Editing a minibinder against glutathione transferase

The target is a glutathione transferase from rosids: MGHQYGKKGEELVFWNSQKQAVVSNWIDVEDHKFEPPALELISELLTKPRNGLAPDLAVVAKAEAQLAKVLDVYEARLAEFKYLAADNYTIADVLHLPNLQALMETPAKKLIESRARVSAWCSEILARPAWAKVVEMKLKAHA

The starting minibinder is: MEYVEVEFVDEAGRRRRLRFRVRREEEGNIHRIYFDAVEILRKLPDLTYHDLRIIAKALVRYARRRGLRPADAEDERLPDGPIVEVLIFQ

Every structure and every effect on binding described here is a computer prediction, not a measurement.

1. What does R42E do in the binder's first helix, where the arginine only grazes target M137? The design ranks about the same, so the start remains the running best. The glutamate also just brushes M137, although the binder shifts and brings its F89 against target V94, L97 and W131. Charge probably matters little at so marginal a contact.

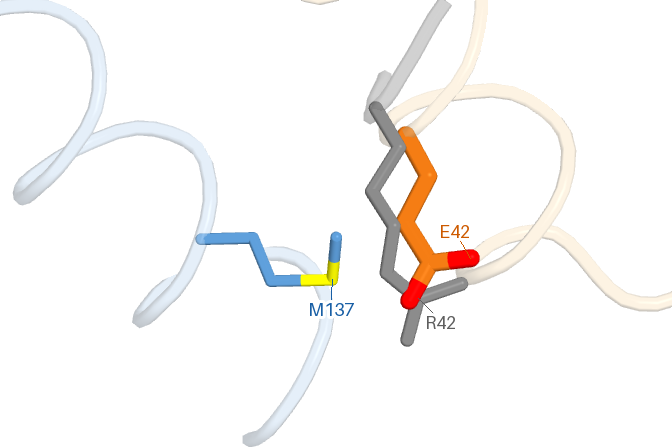
R42E beside target M137, with the old side chain in gray, the new one in orange and the target in blue. These views use one predicted model apiece and draw its polar contacts as dashes; the discussion ignores those that don't recur across predictions.

2. What about A56F+D72T, given that binder A56 in helix 2 scarcely reaches target L95, and binder D72 in strand 4 only skims target residues including K19, N88 and T90? The modelled interface improves greatly, and both edits are kept. In a shifted pose, F56 lies against target V94, P98 and W131, while T72 meets target T90. Covering a hydrophobic patch with a large ring is a plausible gain, but this round cannot divide the credit.

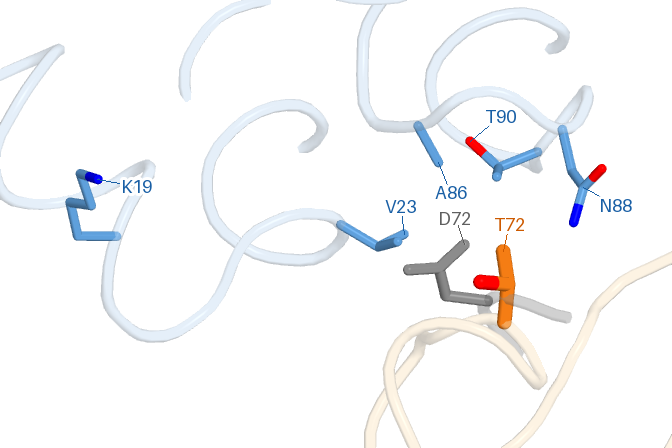
D72T with target K19, V23, A86, N88 and T90.

3. Binder V38 in helix 1 rests on target K133 and M137, and binder Y49 in helix 2 on target P98, Q101, W131 and K138. How does V38Y+Y49W fare? It ranks far worse than the running best. W49 adds target A102 and V135, but Y38 loses K133, and the backbone hydrogen bond from binder P45 to target K138 disappears. The larger rings may hold neighbouring parts of the binder away from the surface.

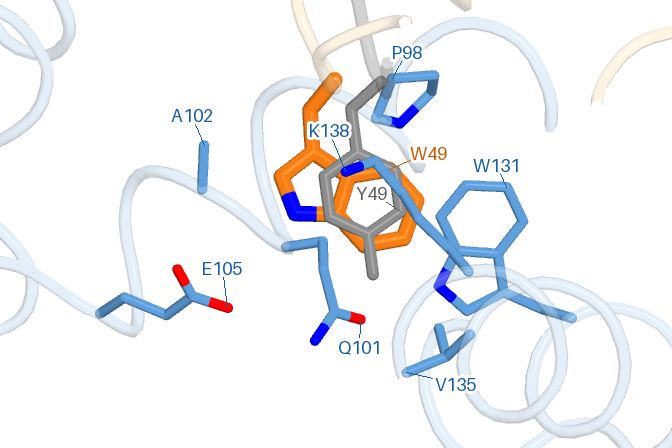
Y49W among target P98, Q101, A102, W131, V135 and K138.

4. What follows from Y49F+F89H, which takes the hydroxyl off that same tyrosine and replaces a strand 5 residue with no lasting target contact? The modelled interface deteriorates sharply. F49 keeps the tyrosine's partners and adds target V135, H89 finds no steady partner, and the pose moves. The contacts do not explain so large a drop, and either edit could be responsible.

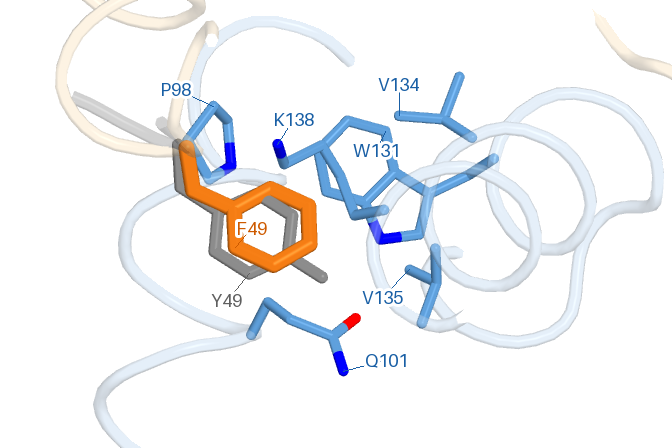
Y49F with target P98, Q101, W131, V134, V135 and K138.

5. In helix 2, binder R53 forms a salt bridge with target E35 and leans on L39 and P98, while binder R64 pairs with target D28. What comes of R53I+R64K? The result is far inferior by the score. The binder cannot be placed reliably, so there are no new contacts to read. Since lysine preserves a positive charge and isoleucine does not, R53I is the likelier culprit, though that is only an inference.

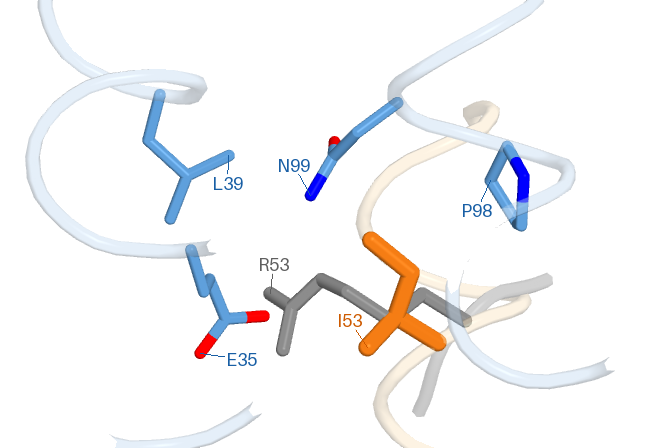
R53I with target E35, L39, P98 and N99.

6. How does the design respond to Y49Q+I88Y, replacing the tyrosine beside target P98 and W131 and a strand 5 isoleucine that touches target V94? It ranks worse. As the binder shifts, Q49 trades the tyrosine's partners for target A102, and Y88 lies on target K133. Both positions give up their hydrophobic partners, which may account for the decline.

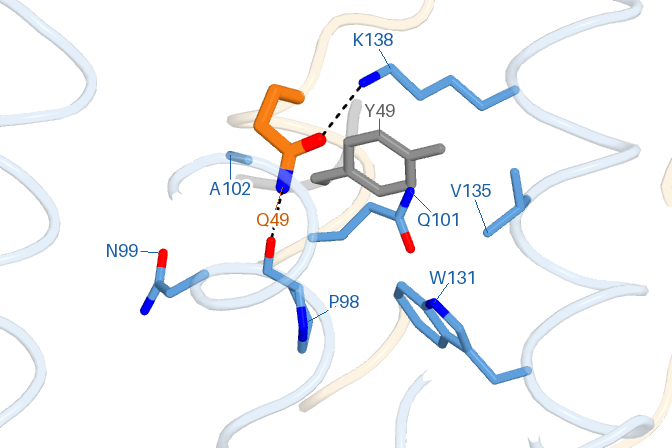
Y49Q near target P98, Q101, A102, W131 and K138.

7. Binder P70 in strand 4 sits against target I27, and binder F89 still has no regular partner. Where does P70A+F89Y lead? The modelled interface deteriorates badly. A70 hardly reaches target V23, the new tyrosine finds target Q20, and in the altered pose binder F56 loses target W131. The proline may supply both a nonpolar contact and a useful backbone shape, although the tyrosine could also have moved the binder.

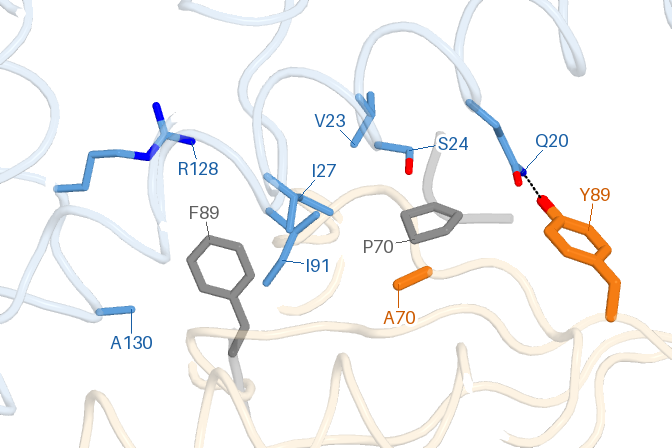
P70A+F89Y with target residues including Q20, V23, I27 and I91.

8. Binder R53 pairs with target E35, and binder K57, a helical turn away, forms salt bridges with target E30, D31 and E35. What happens with R53Y+K57Y? This design is inferior by the score. Y53 hydrogen bonds to E30 and touches target E35, L95 and P98, while Y57 lies along target I27, D31 and L95. The rings find places to sit, but probably cannot make up for removing both positive charges from an acidic patch.

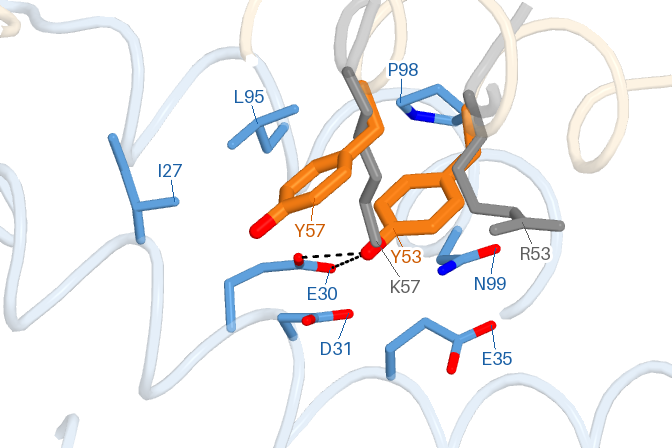
R53Y+K57Y facing target I27, E30, D31, E35, L95 and P98.

9. What is the effect of A71L in strand 4, where the binder's alanine makes only glancing contact with target V23? The design ranks better and becomes the running best. L71 settles against target K19 and Q20, and its backbone hydrogen bonds to that of target I91. With the pose adjusted, binder T72 bonds to the backbone of target Y89, and binder A73 rests on the same residue. The leucine seems to seat the strand where such bonds can form.

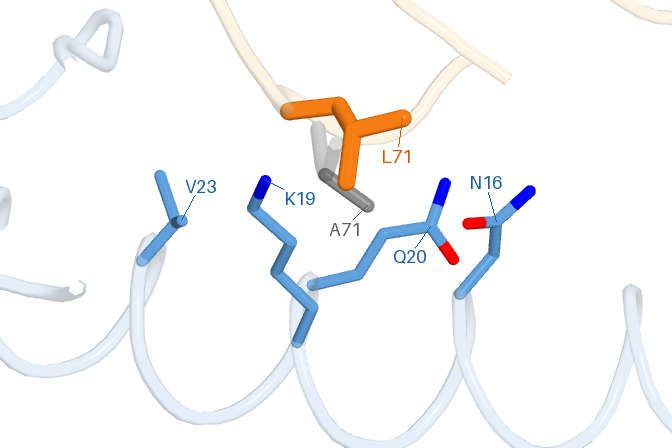
A71L with target N16, K19, Q20 and V23.

10. Binder F56 covers target V94, P98 and W131, and binder K57 still pairs with the acidic patch. How does F56I+K57L compare? It is about level by the score, and neither edit is kept. I56 touches target V94, L95 and P98, L57 touches L95, and binder R53 picks up a salt bridge to target D31. Nonpolar contact and the arginine's extra pairing may offset the lysine's lost bridges.

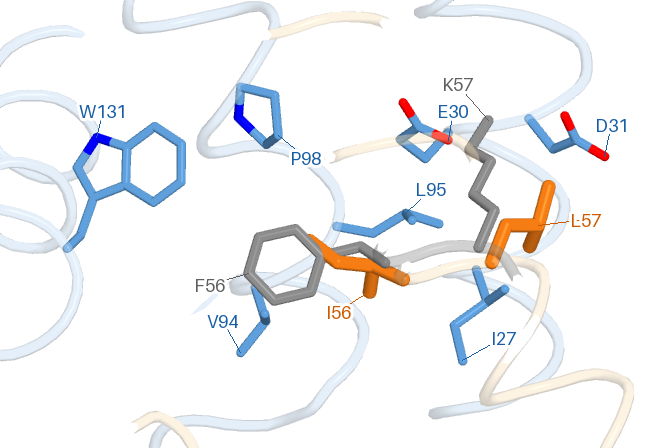
F56I+K57L with target E30, D31, V94, L95, P98 and W131.

11. What if R53H alone replaces the arginine that spans target E35, L39 and P98? The design ranks far worse. H53 hydrogen bonds to target E30 and the backbone of target L95, and still touches E35 and P98, but the salt bridge and the L39 contact are gone. Histidine is shorter and mostly neutral, which suggests that this position needs reach and positive charge.

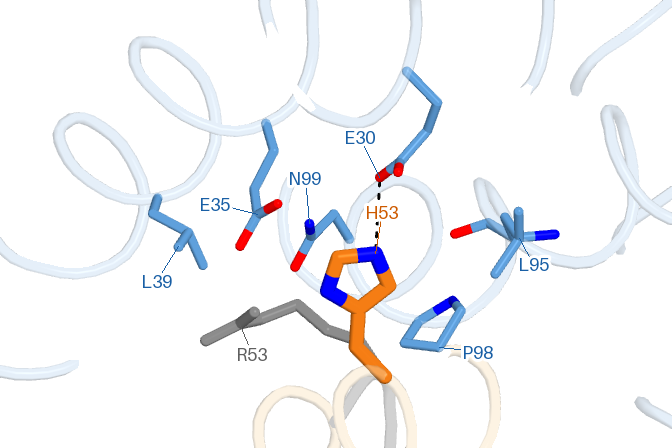
R53H among target E30, E35, L39, L95 and P98.

12. In the running best, binder L87 and F89 in strand 5 both touch target I91, and L87 also meets target V94. What does L87R+F89M bring? The modelled interface deteriorates severely. Neither new residue holds a steady contact, the pose changes, and binder L71 loses target K19. A charged arginine probably suits this hydrophobic surface poorly, though losing the phenyl ring may contribute.

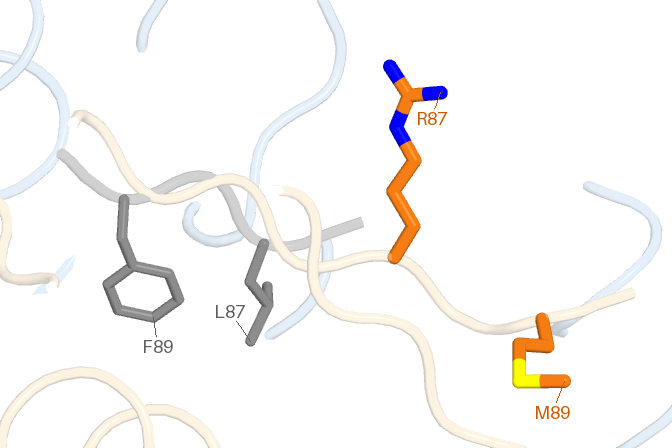
L87R+F89M, with the old binder laid onto the new pose and no target residue near enough to draw.

13. Binder F20 in strand 2 has no consistent target contact, while binder T72 hydrogen bonds to target N88 and the backbone of target Y89. How does F20I+T72D turn out? It is superior by the score, and both edits are carried forward. The restored aspartate keeps the N88 bond and forms a salt bridge with target K19, which it only skimmed at the start. The pose adopted with L71 may have made that pairing possible. I20 has no steady contact either, but an effect through the binder's own fold cannot be excluded.

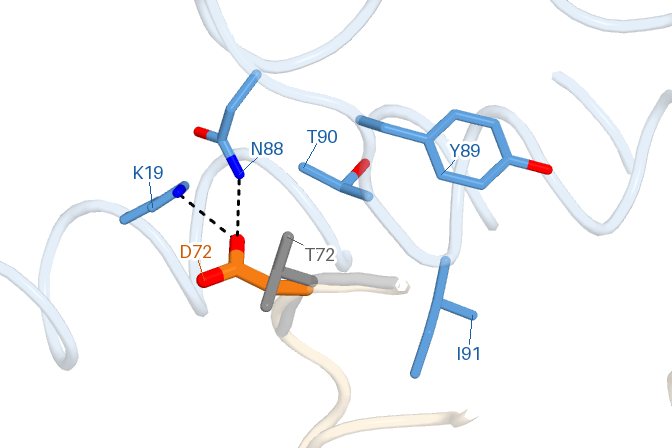
T72D with target K19, N88, Y89, T90 and I91.

14. What results from A37Y+R53I, where binder A37 in helix 1 lightly brushes target V134 and binder R53 holds target E35, L39 and P98? The design ranks worse. Y37 hydrogen bonds to the backbone of target A130 and lies against target K133 and V134, but I53 retains only P98. Losing the salt bridge probably outweighs anything the tyrosine adds, in line with the earlier replacements of R53.

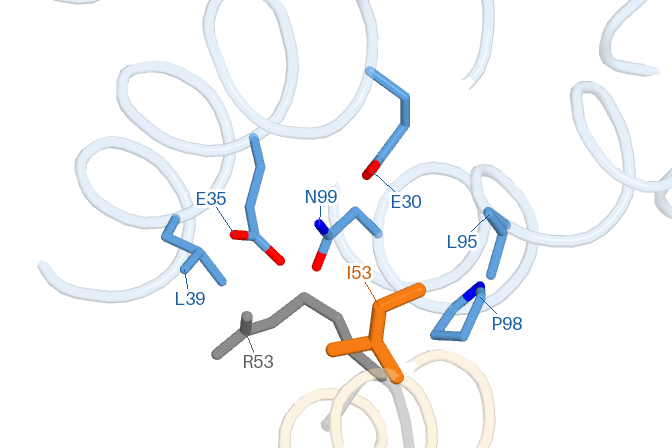
R53I beside target E30, E35, L39, L95 and P98.

15. Binder L71 now rests on target N16, K19 and Q20, with its backbone bonded to target I91. What does L71S change? The modelled interface deteriorates. Serine merely grazes target V23 and T90, and the backbone bond is lost. Alanine made similarly faint contact here, so a larger side chain appears to help hold the strand in place.

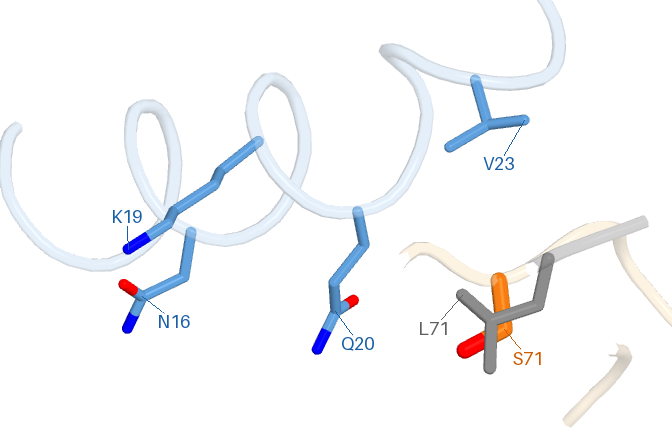
L71S with target N16, K19, Q20 and V23.

16. How does L87I fare, exchanging the strand 5 leucine on target I91 and V94 for its isomer? It is inferior by the score and is not kept. I87 retains I91 but loses V94, and binder V38 and L41 both lose target V134. Branching closer to the backbone probably fits less well, so shape seems to count along with hydrophobicity.

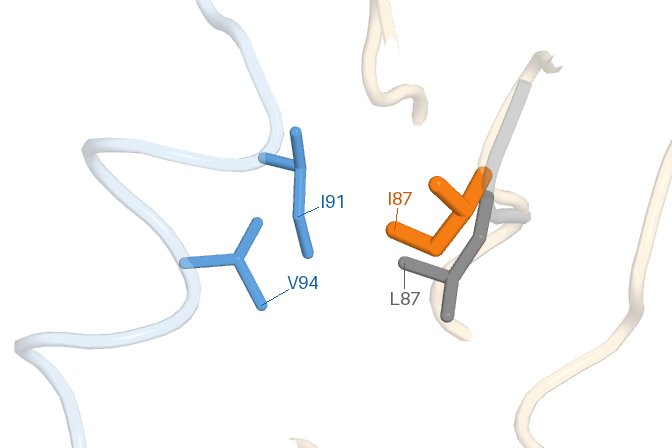
L87I against target I91 and V94.

The best design overall comes from round 13 and ranks far better than the start, with a confidently predicted interface. It carries F20I+A56F+A71L, position 72 having returned to aspartate.

Its sequence is: MEYVEVEFVDEAGRRRRLRIRVRREEEGNIHRIYFDAVEILRKLPDLTYHDLRIIFKALVRYARRRGLRPLDAEDERLPDGPIVEVLIFQ

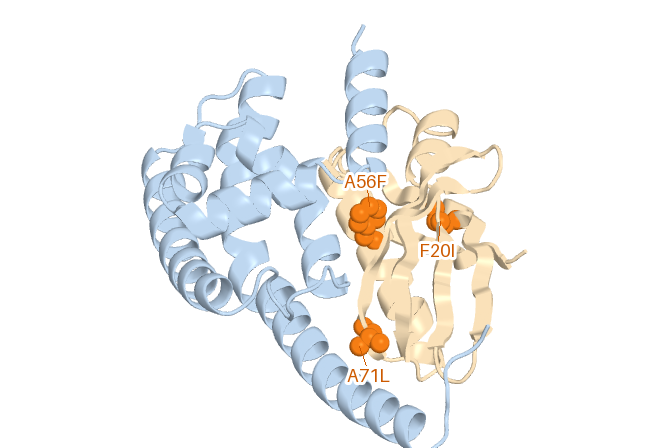
The whole final complex, with the target in pale blue, the binder in pale orange and the side chains that differ from the start as orange spheres.

What, then, does this target want from a binder? In helix 2, the predictions favor a long, positive side chain at 53, facing the target's acidic E30, D31 and E35; every design that replaces this arginine ranks lower. They also favor a sizeable hydrophobic residue at 56, over target V94 and P98. Phenylalanine there with lysine at 57 does about as well as isoleucine with leucine. Tyrosine remains the preferred choice at 49, near target W131, although its alternatives all come with a second edit.

Along the binder's strands, the predictions favor leucine at 71, with its backbone bonded to target I91, and leucine at 87, on target I91 and V94. Paired edits give more tentative support to proline at 70, phenylalanine at 89 and, alongside L71, aspartate at 72 facing target K19. They argue against a neutral residue at 53, a small one at 71, and isoleucine or, less certainly, a charged side chain at 87.